Engineer: The target is a DUF4157 domain-containing protein from an Acidobacteriota bacterium.

Target sequence: MLPQTEFAIRVAGARVRHGFPWWLRPFLFPGVIALTLGRVIYIAPDAADIDRHIRHELVHVRQMSRLGLLRFLWRYMREYLGNRRRGLDSATAYRRISLEEEAFAAEADESV

Starting binder sequence: FLRFRPLDPAELRESMREWRRRQREARRTGELTRRFVAAYLALPEEGDDDDEERRVEIVVAILMIYYFQNEMFSALQ

In silico complex, binder last:
């Protein structure tokens, strides 16, 4: 893990867990490689390029801190469904969620 | 926030079909309820949270995520 990534985690007040705990895993589709719940970022143990994933998820940590976890999820799901109702395919509907657009922008910024 | 492995569409559909089958069985046998209780009981060990409201919040979030994964099916493609 790059030092700048470790610093960003500390600044956000986040924690990174490698692997999904036994109490959480039964609720997740097996293909899940990352999940953020509040300040905790869960990363699958075999995930590659974890600095990129963490850059992305730290945006969500900040968003969840600002909005609250349940309001974040409600807005997230409402926007996705709204996009689908407007006829966007699911990949575009996902990418056009405002909360995800911000995170993908941070993911693309490798200079940090 | 909920990121998935890159899978080709056929592998994804089969994996999702199998996952849904397992979830139907878990609901039928009461296993799903036991899993939520187990998660609720396990949460105080995740850190500094001894707040009942926070535990409930996390369990509700897990519930929302659990059911939303079907809506995210196409986003995996």
């Amino acid at each position: 893990m790059l030092p700048q990534t470790e610093f960003a985690i500390r600044v956000a007040g986040a924690r990174v867990r490698h692997g999904f705990p036994w109490w959480l895993r039964p609720f997740l589709f097996p293909g899940v490689i990352a999940l953020t719940l509040g300040r905790v970022i869960y990363i699958a143990p075999d995930a590659a390029d974890i600095d990129r994933h963490i850059r992305h998820e730290l945006v969500h940590v900040r968003q969840m801190s600002r909005l609250g976890l349940l309001r974040f999820l409600w807005r997230y799901m409402r926007e996705y469904l709204g996009n689908r109702r407007r006829g966007l395919d699911s990949a575009t509907a996902y990418r056009r969620i405002s909360l995800e657009e911000e995170a993908f922008a941070a993911e693309a910024d490798e200079s940090v | 926030f909920l990121r998935f492995r890159p899978l080709d569409p056929a592998e994804l559909r089969e994996s999702m079909r199998e996952w849904r089958r397992r979830q139907r069985e878990a609901r039928r046998t009461g296993e799903l309820t036991r899993r939520f209780v187990a998660a609720y009981l396990a949460l105080p060990e995740e850190g500094d949270d001894d707040d009942e409201e926070r535990r409930v919040e996390i369990v509700v979030a897990i519930l929302m995520i659990y059911y939303f994964q079907n809506e995210m099916f196409s986003a995996l493609q």

Analyst: Every structure and binding outcome here is predicted rather than measured.

Engineer: What does F1M/S15R/M16S do to the starting binder?

Analyst: Computed binding goes up, making this candidate the parent. M1 fills the same largely hydrophobic pocket as phenylalanine, among target L35, H60, M64, F72, L73 and Y76, and its backbone adds a hydrogen bond to Y76. Flexible methionine may let the terminus settle better. In the binder's first helix, R15 keeps contact with target F29, while S16 only grazes it. The mutations' contributions can't be separated.

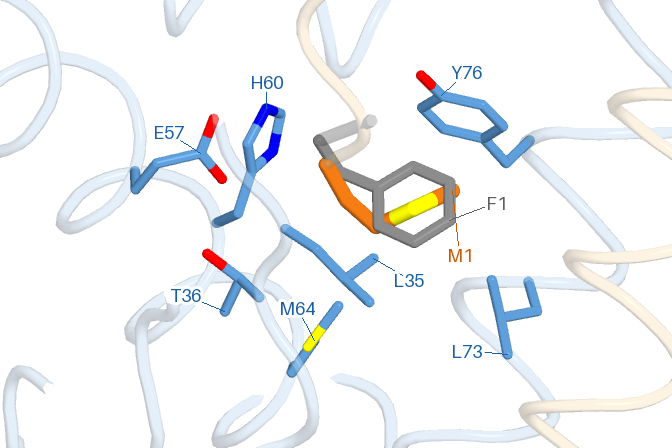
F1M near target L35, H60 and Y76, with the old side chain gray, the new one orange and target residues blue. In every panel, a dashed line is a polar contact in that particular model; the text goes by what most predictions agree on, which may be fewer bonds.

Engineer: What about R35Q/F73L?

Analyst: It is predicted to be beneficial and becomes the parent. Q35, in the binder's second helix, lies against target P26 and F27 as arginine did, and binder L73 keeps phenylalanine's contact with target F29. Removing a charge beside nonpolar rings may help, but the contacts don't establish why.

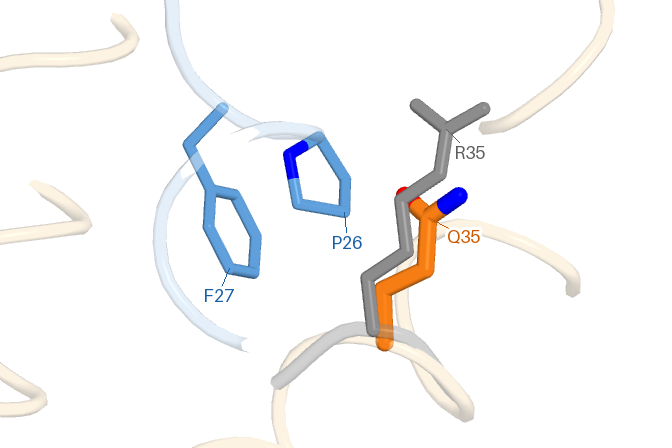
R35Q beside target P26 and F27.

Engineer: How does Q23T/E45D/E57Q fare?

Analyst: It is expected to hurt, so the parent stays. In the binder's third helix, Q57 keeps target L70 but loses L69. T23 gives up a faint contact with target P26, and loop position 45 has no lasting contact either way. Those small losses may account for the decline.

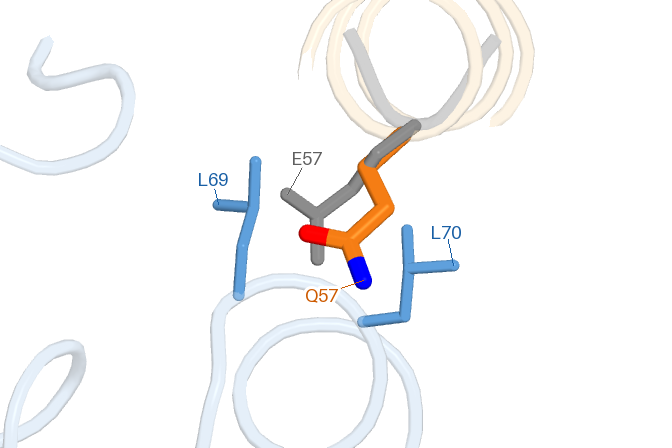
E57Q beside target L69 and L70.

Engineer: And L7M/D8P/G47E?

Analyst: That is predicted to be neutral and isn't kept. All three are loop positions with no firm hold on the target. M7 now brushes target G31 and E47 brushes target R15, while binder L2 loses target L35.

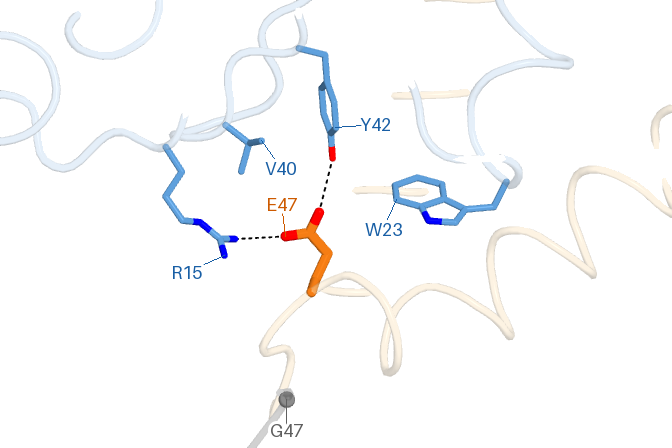
G47E near target R15, W23, V40 and Y42, with the old binder overlaid on the new pose.

Engineer: What happens with E14R/R21E/L41R?

Analyst: Computed binding is about the same, and the parent stands. These helical positions make no sustained target contact before or after, which probably explains why even charge reversals are tolerated.

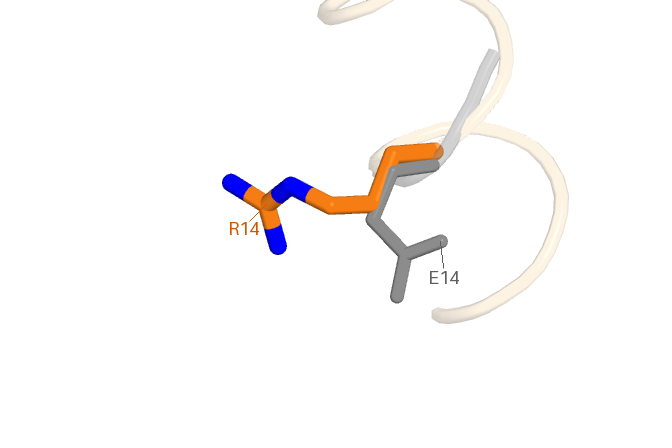
E14R, with no target residue close enough to draw.

Engineer: What about R15Q/L32I/A61I?

Analyst: This candidate is less likely to bind, by the model, and is dropped. Q15 and I32 retain target F29 and F27, respectively. I61 reaches target L37 as well as L69, but binder A38 loses target W22, and binder A39 and A42 lose target W23. Added bulk at 61 may displace the second helix, though the other mutations could contribute.

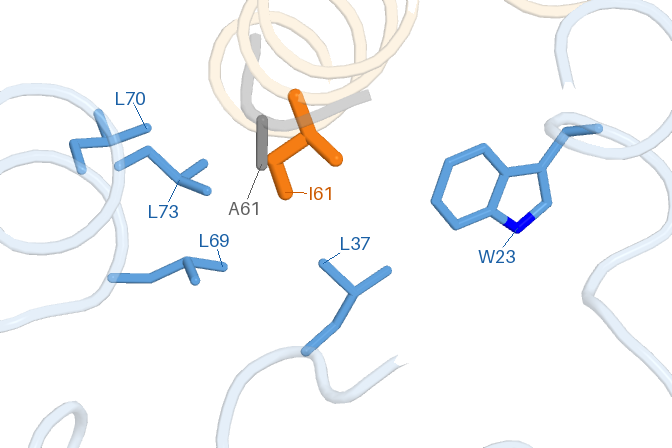
A61I among target W23, L37, L69, L70 and L73.

Engineer: And D8P/G47E without L7M?

Analyst: It is expected to make little difference and isn't adopted. Neither loop residue settles against the target, and binder L2 again loses target L35. The similar outcome suggests that L7M matters little in this combination.

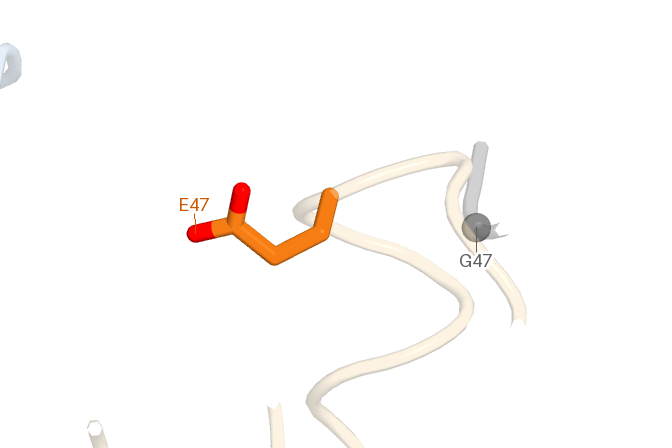
G47E with the old binder overlaid on the new pose and no target residue near enough to draw.

Engineer: How does M1Q/F36L come out?

Analyst: Computed binding falls sharply, so it is discarded. The model can't place the binder reliably, leaving no new contacts to interpret. In the parent, M1 fills the pocket and F36 rests against target F27. A polar amide may suit that pocket poorly, and leucine may cover F27 less well.

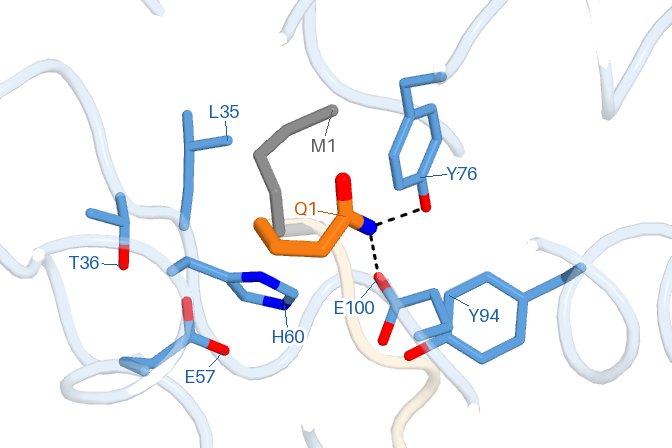
M1Q with target L35, T36, H60, Y76 and E100.

Engineer: What does W19F/E57W/Q69V do?

Analyst: It is predicted to destabilize the complex greatly, and the parent stays. Binder Q69, in the third helix, hydrogen-bonds to the backbone of target F27 and F29, which valine's side chain cannot do. F19 retains the contacts with target L28 through P30 and adds F27, while W57 loses target L69. The missing hydrogen bonds are a plausible cause, but aren't isolated.

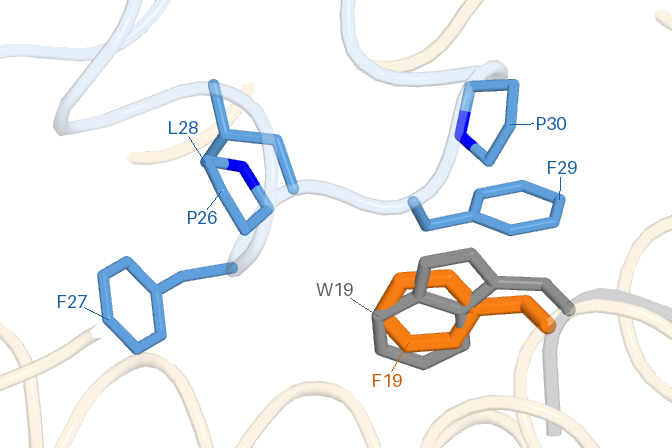
W19F beside target P26 through P30.

Engineer: And L2M/F4H/Y66W?

Analyst: Predicted binding holds about level, and the mutations aren't kept. In the binder's short strand, M2 preserves leucine's contacts with target V32, L35 and Y94, while H4 keeps target F29 and V32 and adds G31. W66 meets target F27 as tyrosine did. These replacements seem to do much the same jobs.

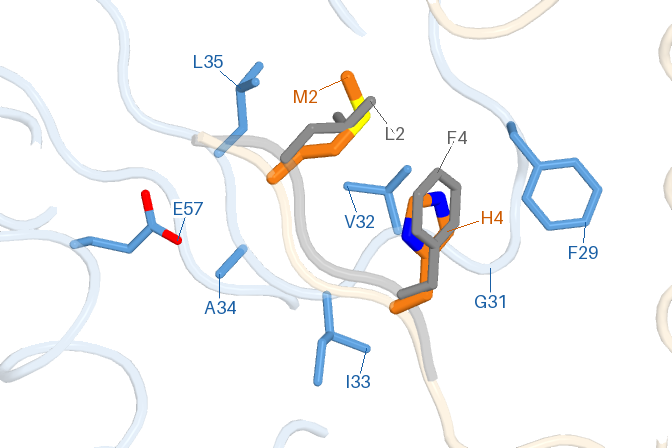
L2M and F4H near target F29, G31, V32 and L35.

Engineer: What about R5Y/R15E/Q69K?

Analyst: It is far less likely to bind, by the model, and is set aside. Y5 keeps the backbone pairing with target G31, but the salt bridge to target D46 becomes a hydrogen bond. Binder position 15 shifts from target F29 to P30. K69 loses glutamine's hydrogen bonds and finds no stable partner. Disturbing two polar anchors together may explain the large drop.

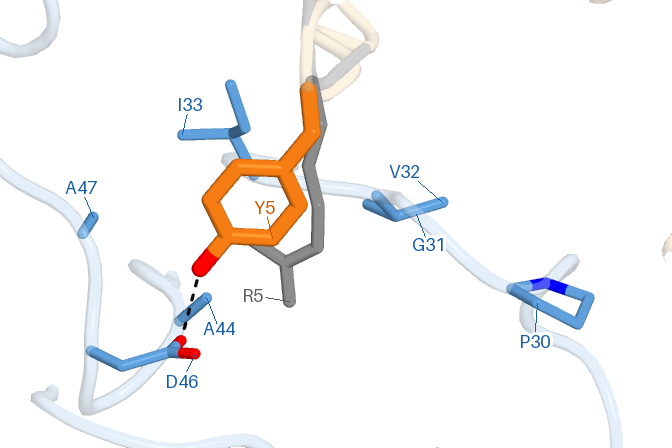
R5Y near target G31, I33 and D46.

Engineer: How does M1H/W19F/L73M fare?

Analyst: It is predicted to be strongly deleterious and isn't carried forward. No dependable bound arrangement emerges, so new contacts can't explain it. The mutations alter both the pocket residue and two side chains lining the target loop around F29, perhaps loosening both sites at once.

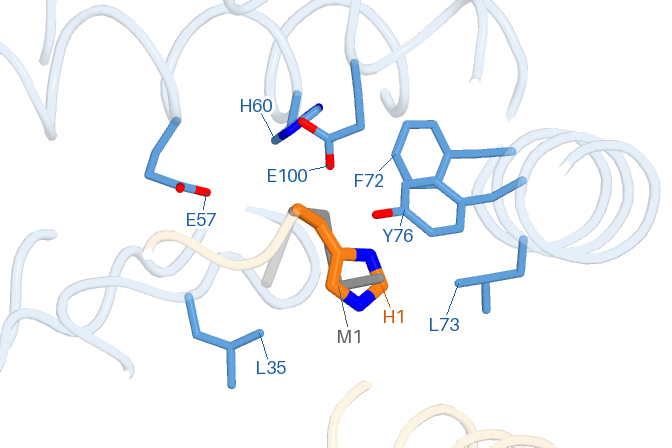
M1H with target L35, H60, F72, L73 and Y76.

Engineer: What happens with R5H/Q35L/A42M?

Analyst: Computed binding goes down steeply, leaving the parent in place. H5 keeps the backbone bond to target G31, but this shorter, mostly neutral residue loses the salt bridge to target D46. L35 and M42 keep their predecessors' partners, while binder M1 and L2 lose target L35 and binder I62 loses target W23. Both replacements of R5 accompany large drops, suggesting its charge matters, though neither comes alone.

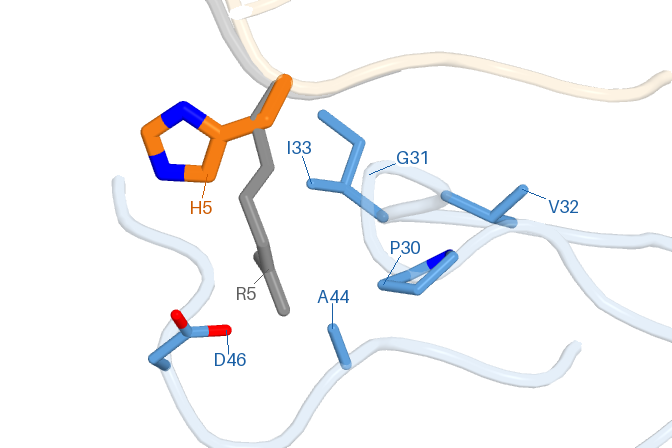
R5H near target G31, I33 and D46.

Engineer: And M1F/Q35R?

Analyst: Restoring these starting residues is expected to hurt, so M1 and Q35 stay. F1 occupies the same pocket but lacks the backbone hydrogen bond to target Y76, and binder L2 loses its bond to target Y94. R35 still meets target P26 and F27. This fits the idea that methionine seats the terminus better, although the restored charge could also contribute.

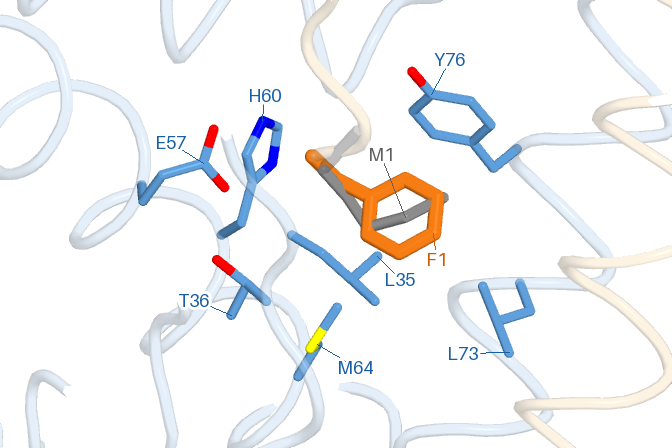
M1F among target L35, H60, M64, L73 and Y76.

Engineer: What does Y66H/F68M do?

Analyst: It is predicted to be neutral, and the parent is unchanged. H66 still offers a ring to target F27, and M68 covers target Y76, M77 and Y80 as phenylalanine did. A flexible hydrophobic side chain apparently serves at this spot on the third helix.

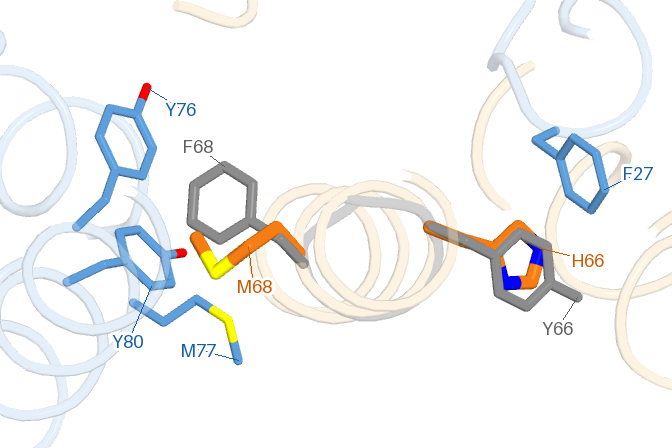
F68M and Y66H with target F27, Y76, M77 and Y80.

Engineer: What about R3W/F4V?

Analyst: It is predicted to destabilize the complex and is dropped. W3 loses arginine's salt bridge to target E107, hydrogen bond to H53 and backbone pairing with A34, keeping only the pairing with I33. The smaller V4 merely skims target F29 and loses V32. Binder M1 also loses its backbone bond to target T36, suggesting that the whole terminal segment loosens.

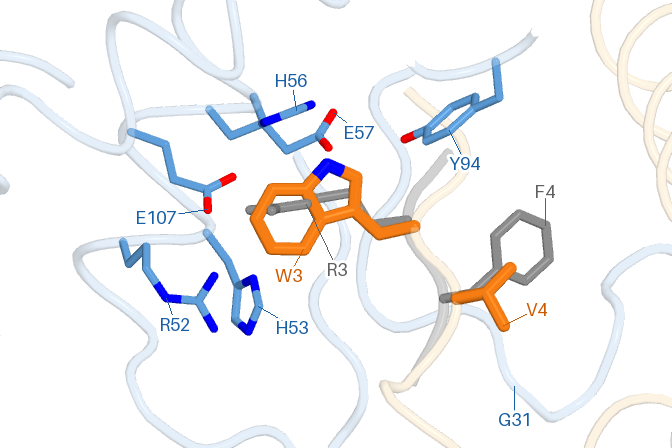
R3W and F4V with target G31, H53, H56 and E107.

Engineer: How does M1H/L73F come out?

Analyst: Computed binding goes down, so the parent stays. H1 sits in the pocket and adds a hydrogen bond to the backbone of target T36, but loses contact with L35 and the bond to Y76. Binder F73 keeps target F29. Histidine may be too polar here. Still, it can be accommodated, so the larger drop with M1H/W19F/L73M probably involves the other mutations.

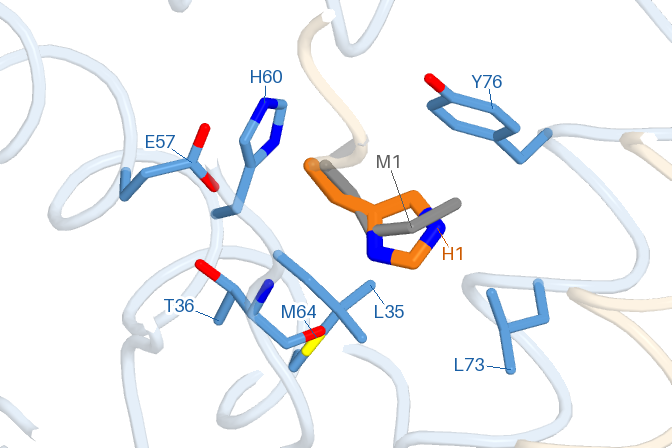
M1H among target L35, T36, H60 and Y76.

Engineer: And E46D/M72F?

Analyst: It is about as likely to bind as the parent, by the model, and isn't kept. The binder's loop residue D46 gains a salt bridge with target R17. Binder F72 retains target Y80 and Y94, and touches S90 without the former backbone hydrogen bond. Binder I65 loses target L73, so gains and losses may cancel.

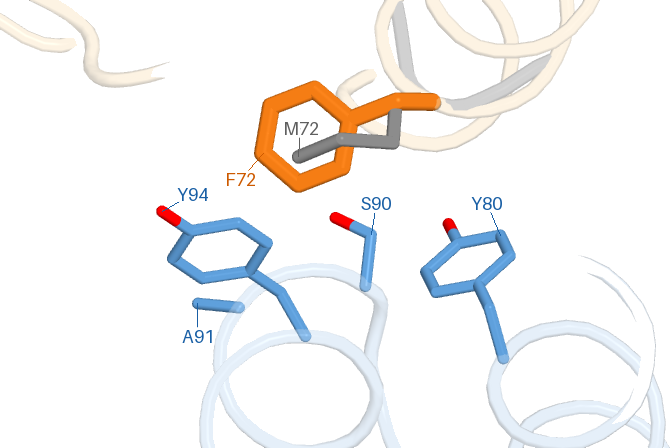
M72F beside target Y80, S90, A91 and Y94.

Engineer: Which design is best overall?

Analyst: The one carrying F1M/S15R/M16S and R35Q/F73L. By the model, it is far more likely to bind than the start, and its interface is confidently predicted.

Final sequence: MLRFRPLDPAELRERSREWRRRQREARRTGELTRQFVAAYLALPEEGDDDDEERRVEIVVAILMIYYFQNEMLSALQ

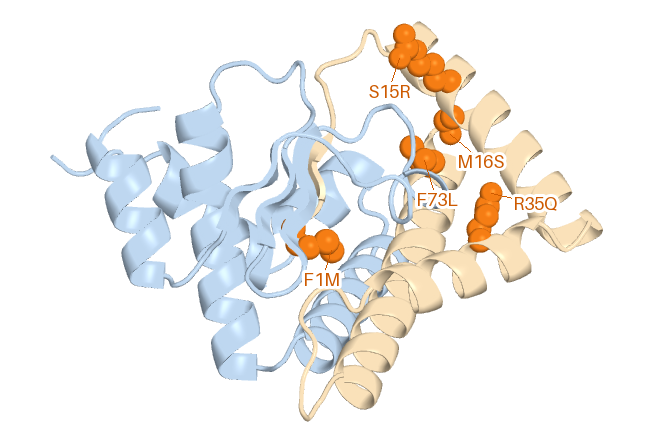
The final complex, with the target pale blue, the binder pale orange and side chains that differ from the start as orange spheres.

Engineer: What does this target want from a binder?

Analyst: The predictions favor a closely fitted N-terminal segment, though the grouped mutations make each residue's role an inference. Binder position 1 does best with flexible, hydrophobic methionine in the target pocket. The following residues pair with the target backbone, with R3 and R5 reaching target E107 and D46. A hydrophobic residue at 2 and a ring at 4 suit the surface around target V32.

The helices supply mostly nonpolar cover: binder W19, F36 and L73 against the target loop from F27 to P30, the second helix's alanines against target W22 and W23, and binder M64, F68 and M72 along the target helix from L73 to Y80. Glutamine is favored at 69, where it bonds to the target loop's backbone, and at 35.

The predictions argue against replacing R3, R5, W19 or Q69, putting a polar residue at 1, or enlarging A61. Binder positions 66, 68 and 72 tolerate the broadly similar side chains tried, while changes to peripheral loops and to charges away from the interface bring no computed gain.